User: The target is a cupin domain-containing protein from Sphingomonas.

Target sequence: MKKALLLGITTLLISSAAPAQMNADQLEWGPPPAGLPDGALFAVLAGNPEQPGPFVIRLRFPPGYKILPHRHSGDEQITVLSGEVSLGRGRSYSERKATKLTRGGFSPEPPNTDHYAFTKEGVEIQIAGQGPFTIAYVRARDDPRRKR

Starting nanobody, numbered sequentially along the chain: QVQLQESGGGTVQPGGSLKLSCSAAPERTTIINRMGWFRQAPGQEREFVAGILLLTGYTYYADSVKGRFTISRDNAMNAVYLQMNSVKAEDTAVYYCAARVKPSKDASWYDFDYWGQGTQVTVSS

Predicted structure:
Amino acid sequence: MKKALLLGITTLLISSAAPAQMNADQLEWGPPPAGLPDGALFAVLAGNPEQPGPFVIRLRFPPGYKILPHRHSGDEQITVLSGEVSLGRGRSYSERKATKLTRGGFSPEPPNTDHYAFTKEGVEIQIAGQGPFTIAYVRARDDPRRKR
Amino acid sequence: QVQLQESGGGTVQPGGSLKLSCSAAPERTTIINRMGWFRQAPGQEREFVAGILLLTGYTYYADSVKGRFTISRDNAMNAVYLQMNSVKAEDTAVYYCAARVKPSKDASWYDFDYWGQGTQVTVSS
Repeated sequence: MKKALLLGITTLLISSAAPAQMNADQLEWGPPPAGLPDGALFAVLAGNPEQPGPFVIRLRFPPGYKILPHRHSGDEQITVLSGEVSLGRGRSYSERKATKLTRGGFSPEPPNTDHYAFTKEGVEIQIAGQGPFTIAYVRARDDPRRKR
Repeated sequence: QVQLQESGGGTVQPGGSLKLSCSAAPERTTIINRMGWFRQAPGQEREFVAGILLLTGYTYYADSVKGRFTISRDNAMNAVYLQMNSVKAEDTAVYYCAARVKPSKDASWYDFDYWGQGTQVTVSS
């Protein structure tokens, strides 16, 4: 006696709400992902930077903030919203070789491209990118996660 | 300004699963910006478990529950859920729902203003 095998295809329904529309005063600022030096603030606008897929985040860096040479696994497109940030490319930190960007300034950062950043007076930037958001430092000693 | 009601607590075997629910009843003009779950075992301080930013749906977790617990929301009903999988004896606690009504400008995502009464979760073989 043979029973018919009913092969059911269970479709995983990933229900995503329509992307939220928001003004800046609705953003929830909090601590940034591990791997950024202390003092930055972080807000998520769209997506999940800890997961694969597109995301949009904002970062605030206080005066004197710097991020030593590092790379991300995904694409990043950086827009300056206020203040200034100087961005450099390469494996060695050099403020002289960095390009200063002010309000409306833009920098594309392709995947796995070594770069660094600093601000003298503070900055707010928006980053559109591909998750997961990762940070790998060129020199292990520069990684804030490796400090005591 | 916000009333919170938990449900879904009970007894579960180690390795099992349980789903907690929390409904929120904000007063007319109150906007809830984030919700979360905390827990407290006897003789211990209340500790953070999971949170969700209601506007964006972004979720964050205590290290002890990452990969095992999932927080989710239903904005149409002002409700959040905690799916607890692969539970351990150390997960035994009273679980509290929490809500925050002010956007965080310079404060941690771990600060909350309103609390429910709690629901007991007991992990026992």

Every structure and binding outcome here is predicted from models of the complex, not measured.

The first round is p.Leu53Phe + p.Leu55Val + p.Pro103Phe. In the binder, Leu53 rests against target Glu28, Leu55 lies on target Ala20 and Met22, and Pro103 grazes target Asp25, Leu27 and Glu28. What happens?

Advisor: Predicted affinity decreases sharply, and no reliable binding arrangement emerges. The phenylalanines may crowd the area around target Glu28, or valine may be too short, but the effects cannot be separated. The starting design remains the incumbent.

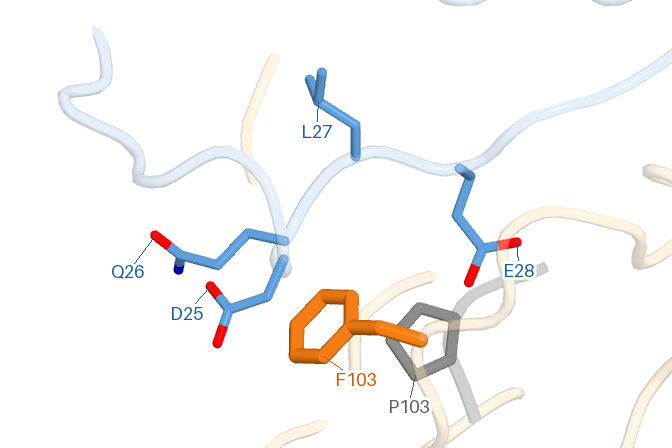
Binder p.Pro103Phe beside target Asp25, Gln26, Leu27 and Glu28, with the old side chain gray, the new one orange and target residues blue. In every panel, a dashed line is a polar contact in that particular model; the discussion ignores those that don't recur across predictions.

User: What about p.Tyr58Asn + p.Pro103Tyr? Besides that proline, this replaces CDR2's Tyr58, which covers target Val44, Asn48 and Pro49 and hydrogen-bonds to Glu50.

Advisor: There is a large decrease in predicted affinity, with the binder's position left uncertain. Small, polar asparagine probably cannot cover the surface an aromatic ring does, though the new tyrosine could also interfere.

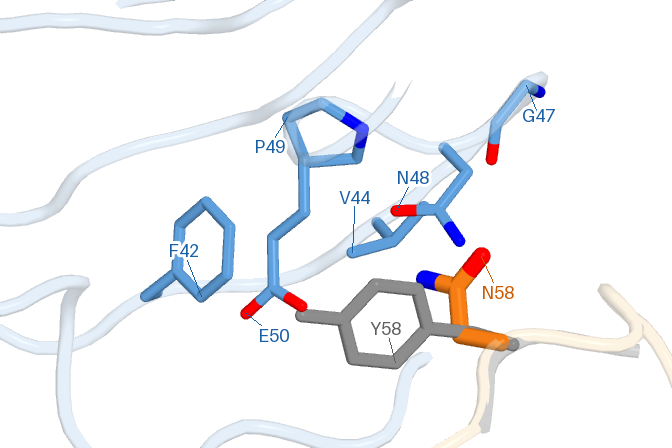
Binder p.Tyr58Asn with target Val44, Asn48, Pro49 and Glu50.

User: Next is p.Thr56Val + p.Val101Thr. Thr56 in CDR2 touches target Leu45, while Val101 in CDR3 has no lasting contact.

Advisor: Predicted affinity increases, making this the incumbent. Binder Val56 meets target Met22 and Val44 as well as Leu45, while Thr101 makes no persistent contact. Exchanging threonine's hydroxyl for a methyl plausibly suits this hydrophobic patch, although neither mutation is tested alone.

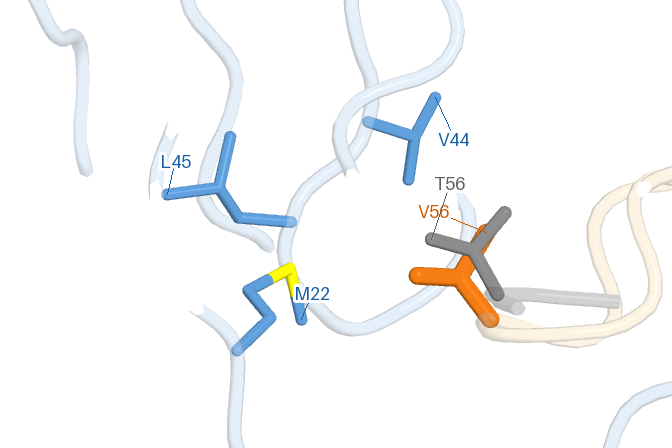
Binder p.Thr56Val with target Met22, Val44 and Leu45.

User: How does p.Asn33Leu + p.Trp109Phe compare? Asn33 in CDR1 brushes target Glu28. Trp109 in CDR3 lies against target Trp29, Gly30, Pro31 and Phe42, and hydrogen-bonds to the backbone of Glu28 and Trp29.

Advisor: Against the incumbent, predicted affinity decreases. Binder Leu33 presses on target Glu28, and Phe109 touches target Glu28, Trp29, Gly30 and Phe42, but loses Pro31 and the hydrogen bonds. Binder Tyr58 gains target Phe42, while binder Leu55 leaves target Ala20 and Met22, and binder Ser104 loses its backbone bond to target Glu28. Phenylalanine's smaller ring, which lacks an NH donor, may account for this loosening.

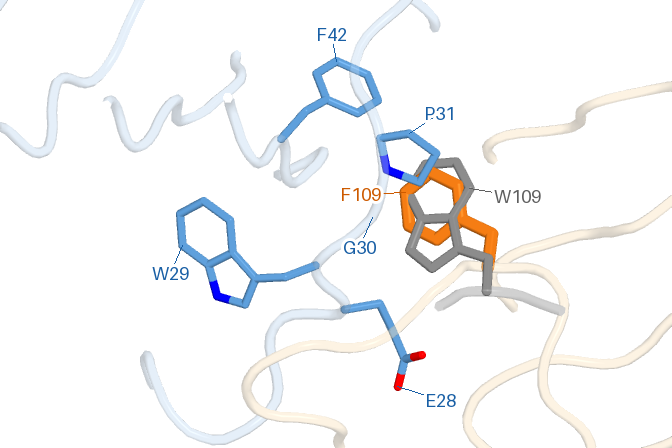
Binder p.Trp109Phe with target Glu28, Trp29, Gly30, Pro31 and Phe42.

User: And p.Thr59Ala + p.Phe112Asn? Neither Thr59 in CDR2 nor Phe112 in CDR3 consistently touches the target.

Advisor: The pair decreases predicted affinity. The replacements make no lasting contact either, yet binder Arg34 loses its salt bridge to target Glu28, and binder Trp109 its bonds to the target backbone. Binder Tyr58, Tyr60 and Ala107 gain contact with target Phe42, Pro31 and Gly30, respectively. The effect seems indirect, perhaps through altered support for the binder's loops.

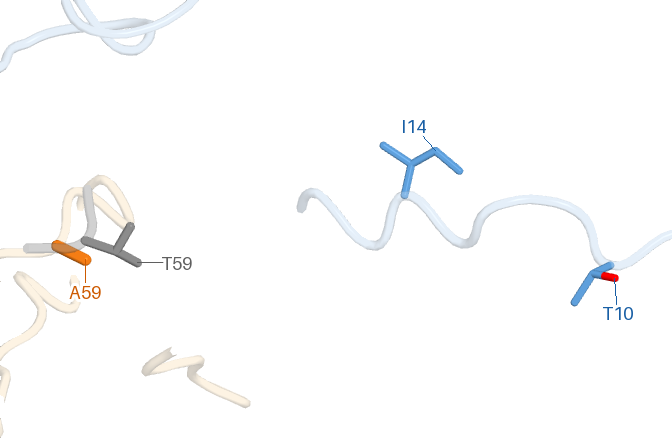
Binder p.Thr59Ala with target Thr10 and Ile14.

User: Now take p.Leu53Met + p.Tyr58Leu. Leu53 sits against target Glu28, and Tyr58 spans target Val44, Asn48 and Pro49 while bonding to Glu50.

Advisor: Predicted affinity decreases steeply, and the model cannot place the binder with confidence. Leucine is hydrophobic but offers neither a flat ring nor a hydrogen-bonding group, which may matter at binder position 58. The flexible methionine could contribute too.

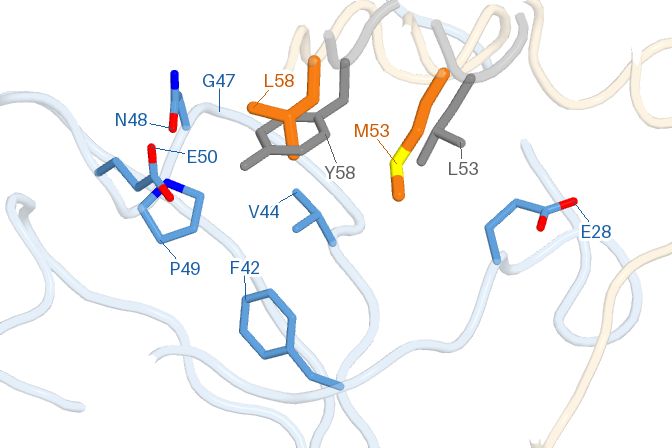
Binder p.Leu53Met + p.Tyr58Leu with target Glu28, Val44, Asn48, Pro49 and Glu50.

User: What follows from p.Leu55Val + p.Trp109Lys? Leu55 contacts target Ala20 and Met22, and Trp109 lies along the target's Glu28 to Pro31 loop and Phe42.

Advisor: A large decrease in predicted affinity follows, without a dependable model of the complex. Lysine puts a flexible, charged chain where a broad ring meets largely nonpolar groups. That is a likely cost, possibly compounded by shortening binder Leu55.

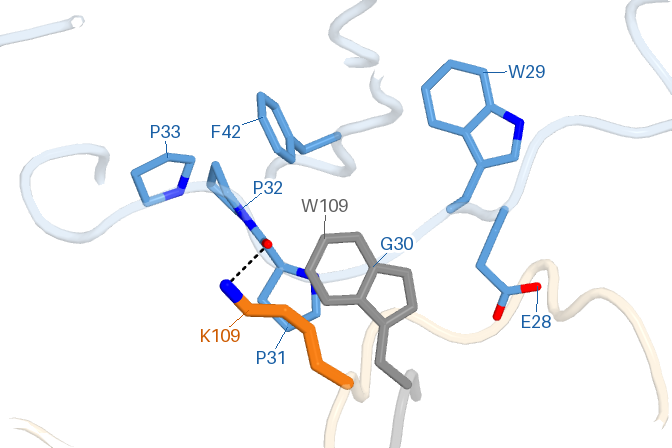
Binder p.Trp109Lys with target Trp29, Gly30, Pro31 and Phe42.

User: Consider p.Asn33Arg + p.Trp109Glu. Asn33 only skims target Glu28, and Trp109 has the same loop and Phe42 contacts.

Advisor: Here predicted affinity decreases greatly, and the binding geometry is unresolved. Glutamate cannot donate tryptophan's hydrogen bonds, and it brings negative charge near target Glu28. The arginine's own effect is unclear from this pair.

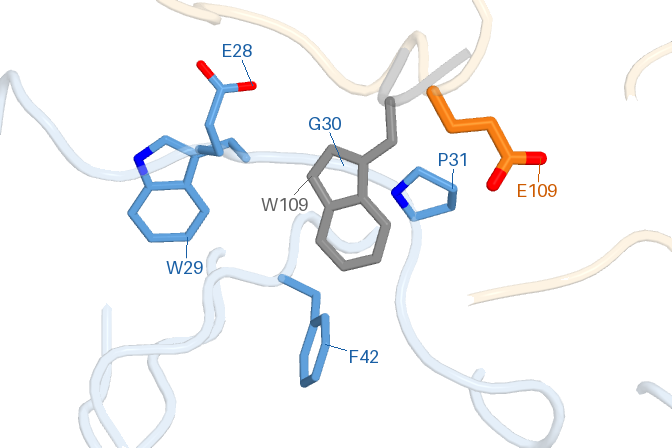
Binder p.Trp109Glu with target Glu28, Trp29, Pro31 and Phe42.

User: How about p.Asp106Ile + p.Trp109Met? Asp106 in CDR3 lightly touches target Trp29, Gly30 and Leu41, near Trp109's site on that loop.

Advisor: The model finds no convincing fit, and predicted affinity decreases sharply. Hydrophobic character alone may be insufficient at binder position 109, since methionine lacks the indole's shape and donor. Branched isoleucine might also strain CDR3.

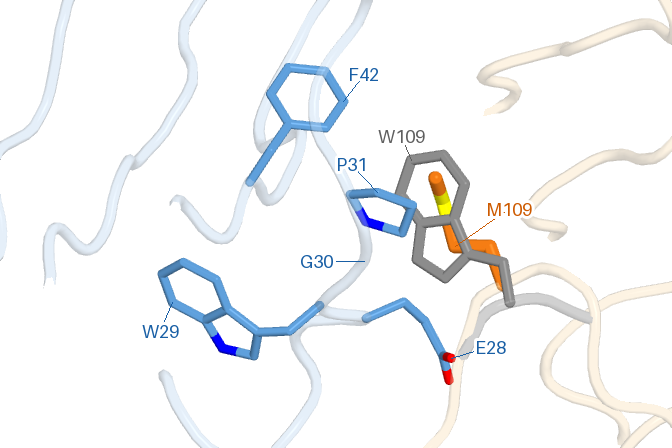
Binder p.Trp109Met with target Trp29, Gly30, Pro31 and Phe42.

User: The next round is p.Asn33Arg + p.Tyr58Trp + p.Pro103Leu. In the incumbent, Asn33 grazes target Glu28, Tyr58 contacts target Val44, Asn48, Pro49 and Glu50, and Pro103 rests on target Gln26.

Advisor: Predicted affinity increases, and all three mutations enter the incumbent. Binder Trp58 covers target Phe42, Val44 and Asn48 and hydrogen-bonds to Asn48, as binder Thr59 now does. Binder Leu103 settles against target Glu28, which Arg33 only brushes. Binder Asp106 leans on target Leu41, and Trp109's hydrogen bonding moves to the backbone of target Pro31, while binder Ser104 loses a bond to target Trp29.

The larger ring at position 58 plausibly fills the hydrophobic surface better while retaining a donor, but no single mutation can take the credit.

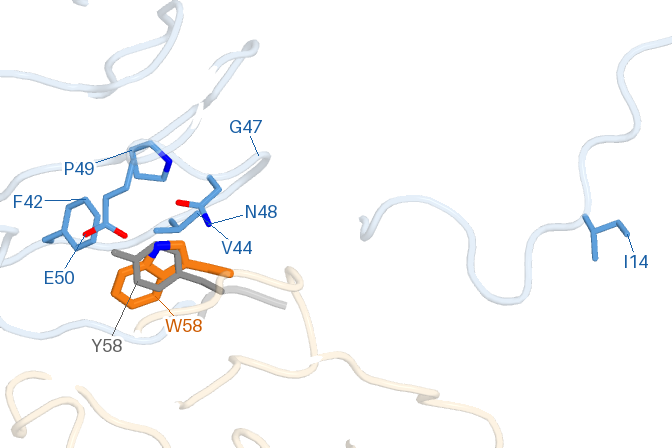
Binder p.Tyr58Trp with target Phe42, Val44, Asn48, Pro49 and Glu50.

User: What does p.Val56Leu + p.Thr59Tyr do? Val56 nestles against target Met22, Val44 and Leu45, and Thr59 hydrogen-bonds to target Asn48.

Advisor: It greatly decreases predicted affinity, leaving no trustworthy placement. Both replacements are larger, so leucine may overfill a patch suited to valine, or tyrosine may disrupt the bond to target Asn48.

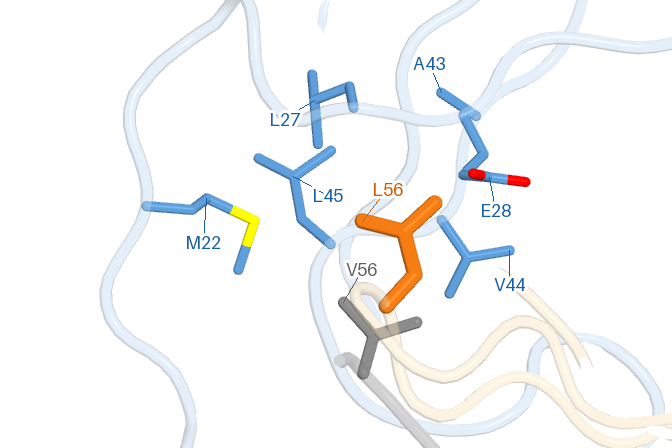
Binder p.Val56Leu with target Met22, Val44 and Leu45.

User: And p.Arg34His + p.Lys105Phe? Arg34 in CDR1 forms the salt bridge with target Glu28, while Lys105 in CDR3 makes glancing contact with target Asp25, Trp29 and Leu41.

Advisor: Predicted affinity decreases by a wide margin, and the complex is poorly defined. Histidine is shorter and mostly neutral, so it probably cannot sustain the salt bridge. Replacing lysine also removes positive charge near target Asp25.

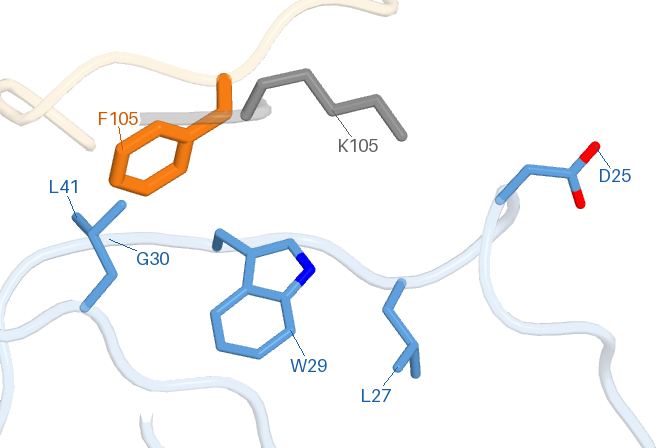
Binder p.Lys105Phe with target Asp25, Trp29 and Leu41.

User: Then comes p.Leu55Val + p.Trp58Gln. Leu55 touches target Ala20 and Met22, and Trp58 covers target Phe42, Val44 and Asn48, bonding to Asn48.

Advisor: The result is a steep decrease in predicted affinity, with no credible binding mode. Glutamine can hydrogen-bond but offers little nonpolar surface, consistent with a preference for an aromatic ring here. Valine at binder position 55 again comes with another substantial change, so its share is unknown.

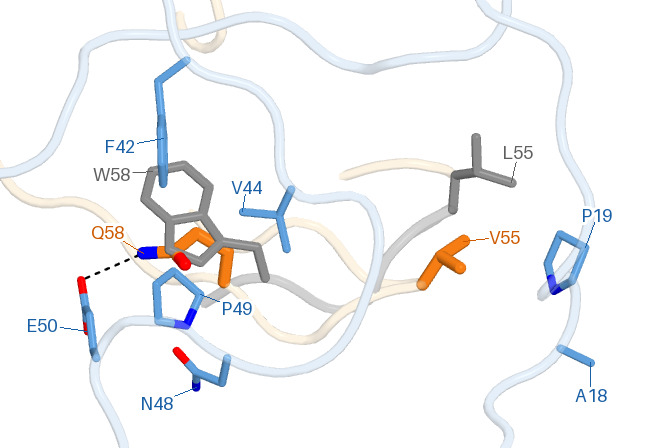
Binder p.Leu55Val + p.Trp58Gln with target Ala18, Pro19, Phe42, Val44 and Asn48.

User: What about p.Leu53Met + p.Trp109Tyr? Leu53 now just grazes target Glu28. Trp109 contacts target Glu28 through Pro31 and Phe42, bonding to the Pro31 backbone.

Advisor: Predicted affinity decreases sharply, and the binder's orientation is uncertain. Tyrosine is aromatic, but its hydroxyl projects differently from the indole NH and may miss the target backbone. Methionine, present in an earlier large decrease, could also be responsible.

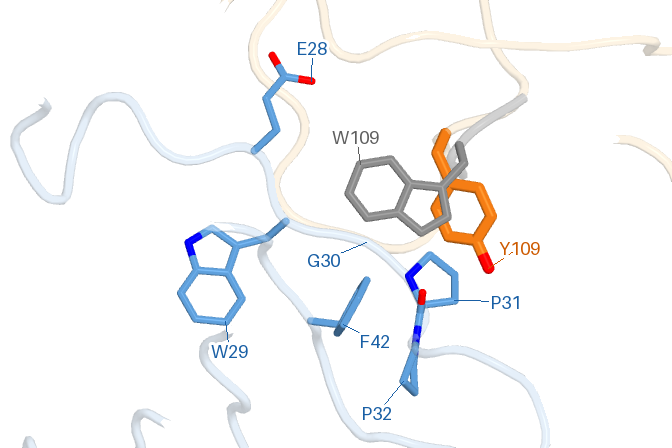
Binder p.Trp109Tyr with target Glu28, Trp29, Gly30, Pro31 and Phe42.

User: How does p.Asp106Gly + p.Ser108Ala fare? Both sit in CDR3, with Asp106 against target Leu41 and Ser108 brushing target Pro31.

Advisor: Predicted affinity increases, so this becomes the incumbent. Binder Gly106 forms a backbone-to-backbone hydrogen bond with target Trp29, and binder Ser104 regains its bond to that residue's backbone. Binder Ala108 still only skims target Pro31. Glycine may let the loops approach more closely while removing a charge beside hydrophobic target Leu41, though alanine could contribute.

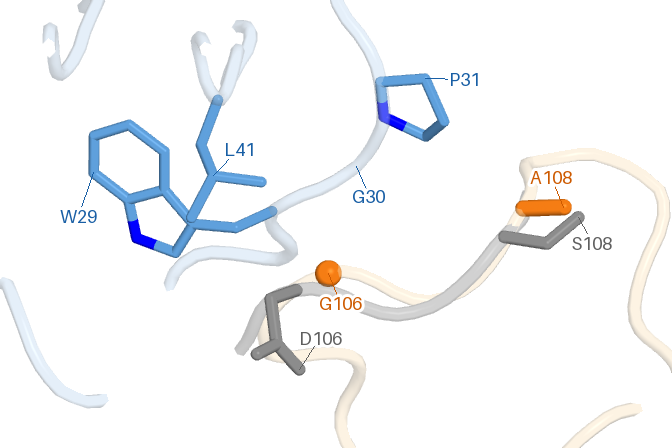
Binder p.Asp106Gly + p.Ser108Ala with target Trp29, Gly30, Pro31 and Leu41.

User: Which design is best overall, and what does this target want?

Advisor: That last incumbent is best, with a confidently modelled interface and a large increase in predicted affinity over the start. It carries p.Asn33Arg + p.Thr56Val + p.Tyr58Trp + p.Val101Thr + p.Pro103Leu + p.Asp106Gly + p.Ser108Ala.

Final sequence: QVQLQESGGGTVQPGGSLKLSCSAAPERTTIIRRMGWFRQAPGQEREFVAGILLLVGWTYYADSVKGRFTISRDNAMNAVYLQMNSVKAEDTAVYYCAARTKLSKGAAWYDFDYWGQGTQVTVSS

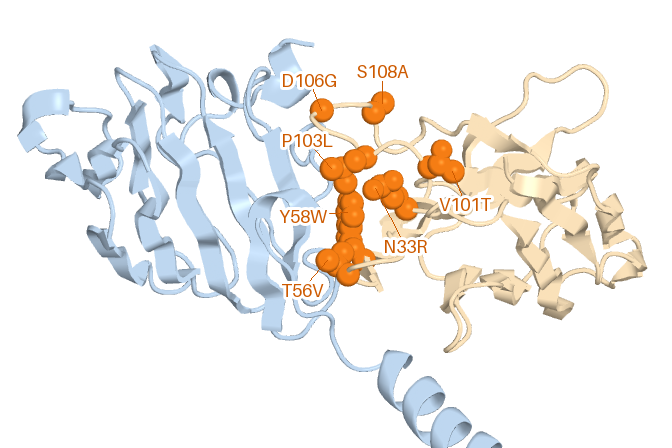
The final complex, with the target pale blue, the binder pale orange and side chains that differ from the start shown as orange spheres.

Around target Glu28, the predictions favor binder Arg34 for the salt bridge, with Arg33, Leu53 and Leu103 packed alongside. They favor small binder residues, Ser104 and Gly106, bonding to the backbone of target Trp29, and binder Trp109 lying across that loop and Phe42.

In CDR2, they favor Leu55 and compact, hydrophobic Val56 around target Met22, a large aromatic Trp58 over target Phe42 and Val44, and small, polar Thr59 bonding to target Asn48.

The changes to avoid, by these predictions, are replacing binder Trp109, losing the ring at position 58 or the charge at 34, and enlarging positions 56 and 59. Because mutations always come in combination, these preferences remain inferences.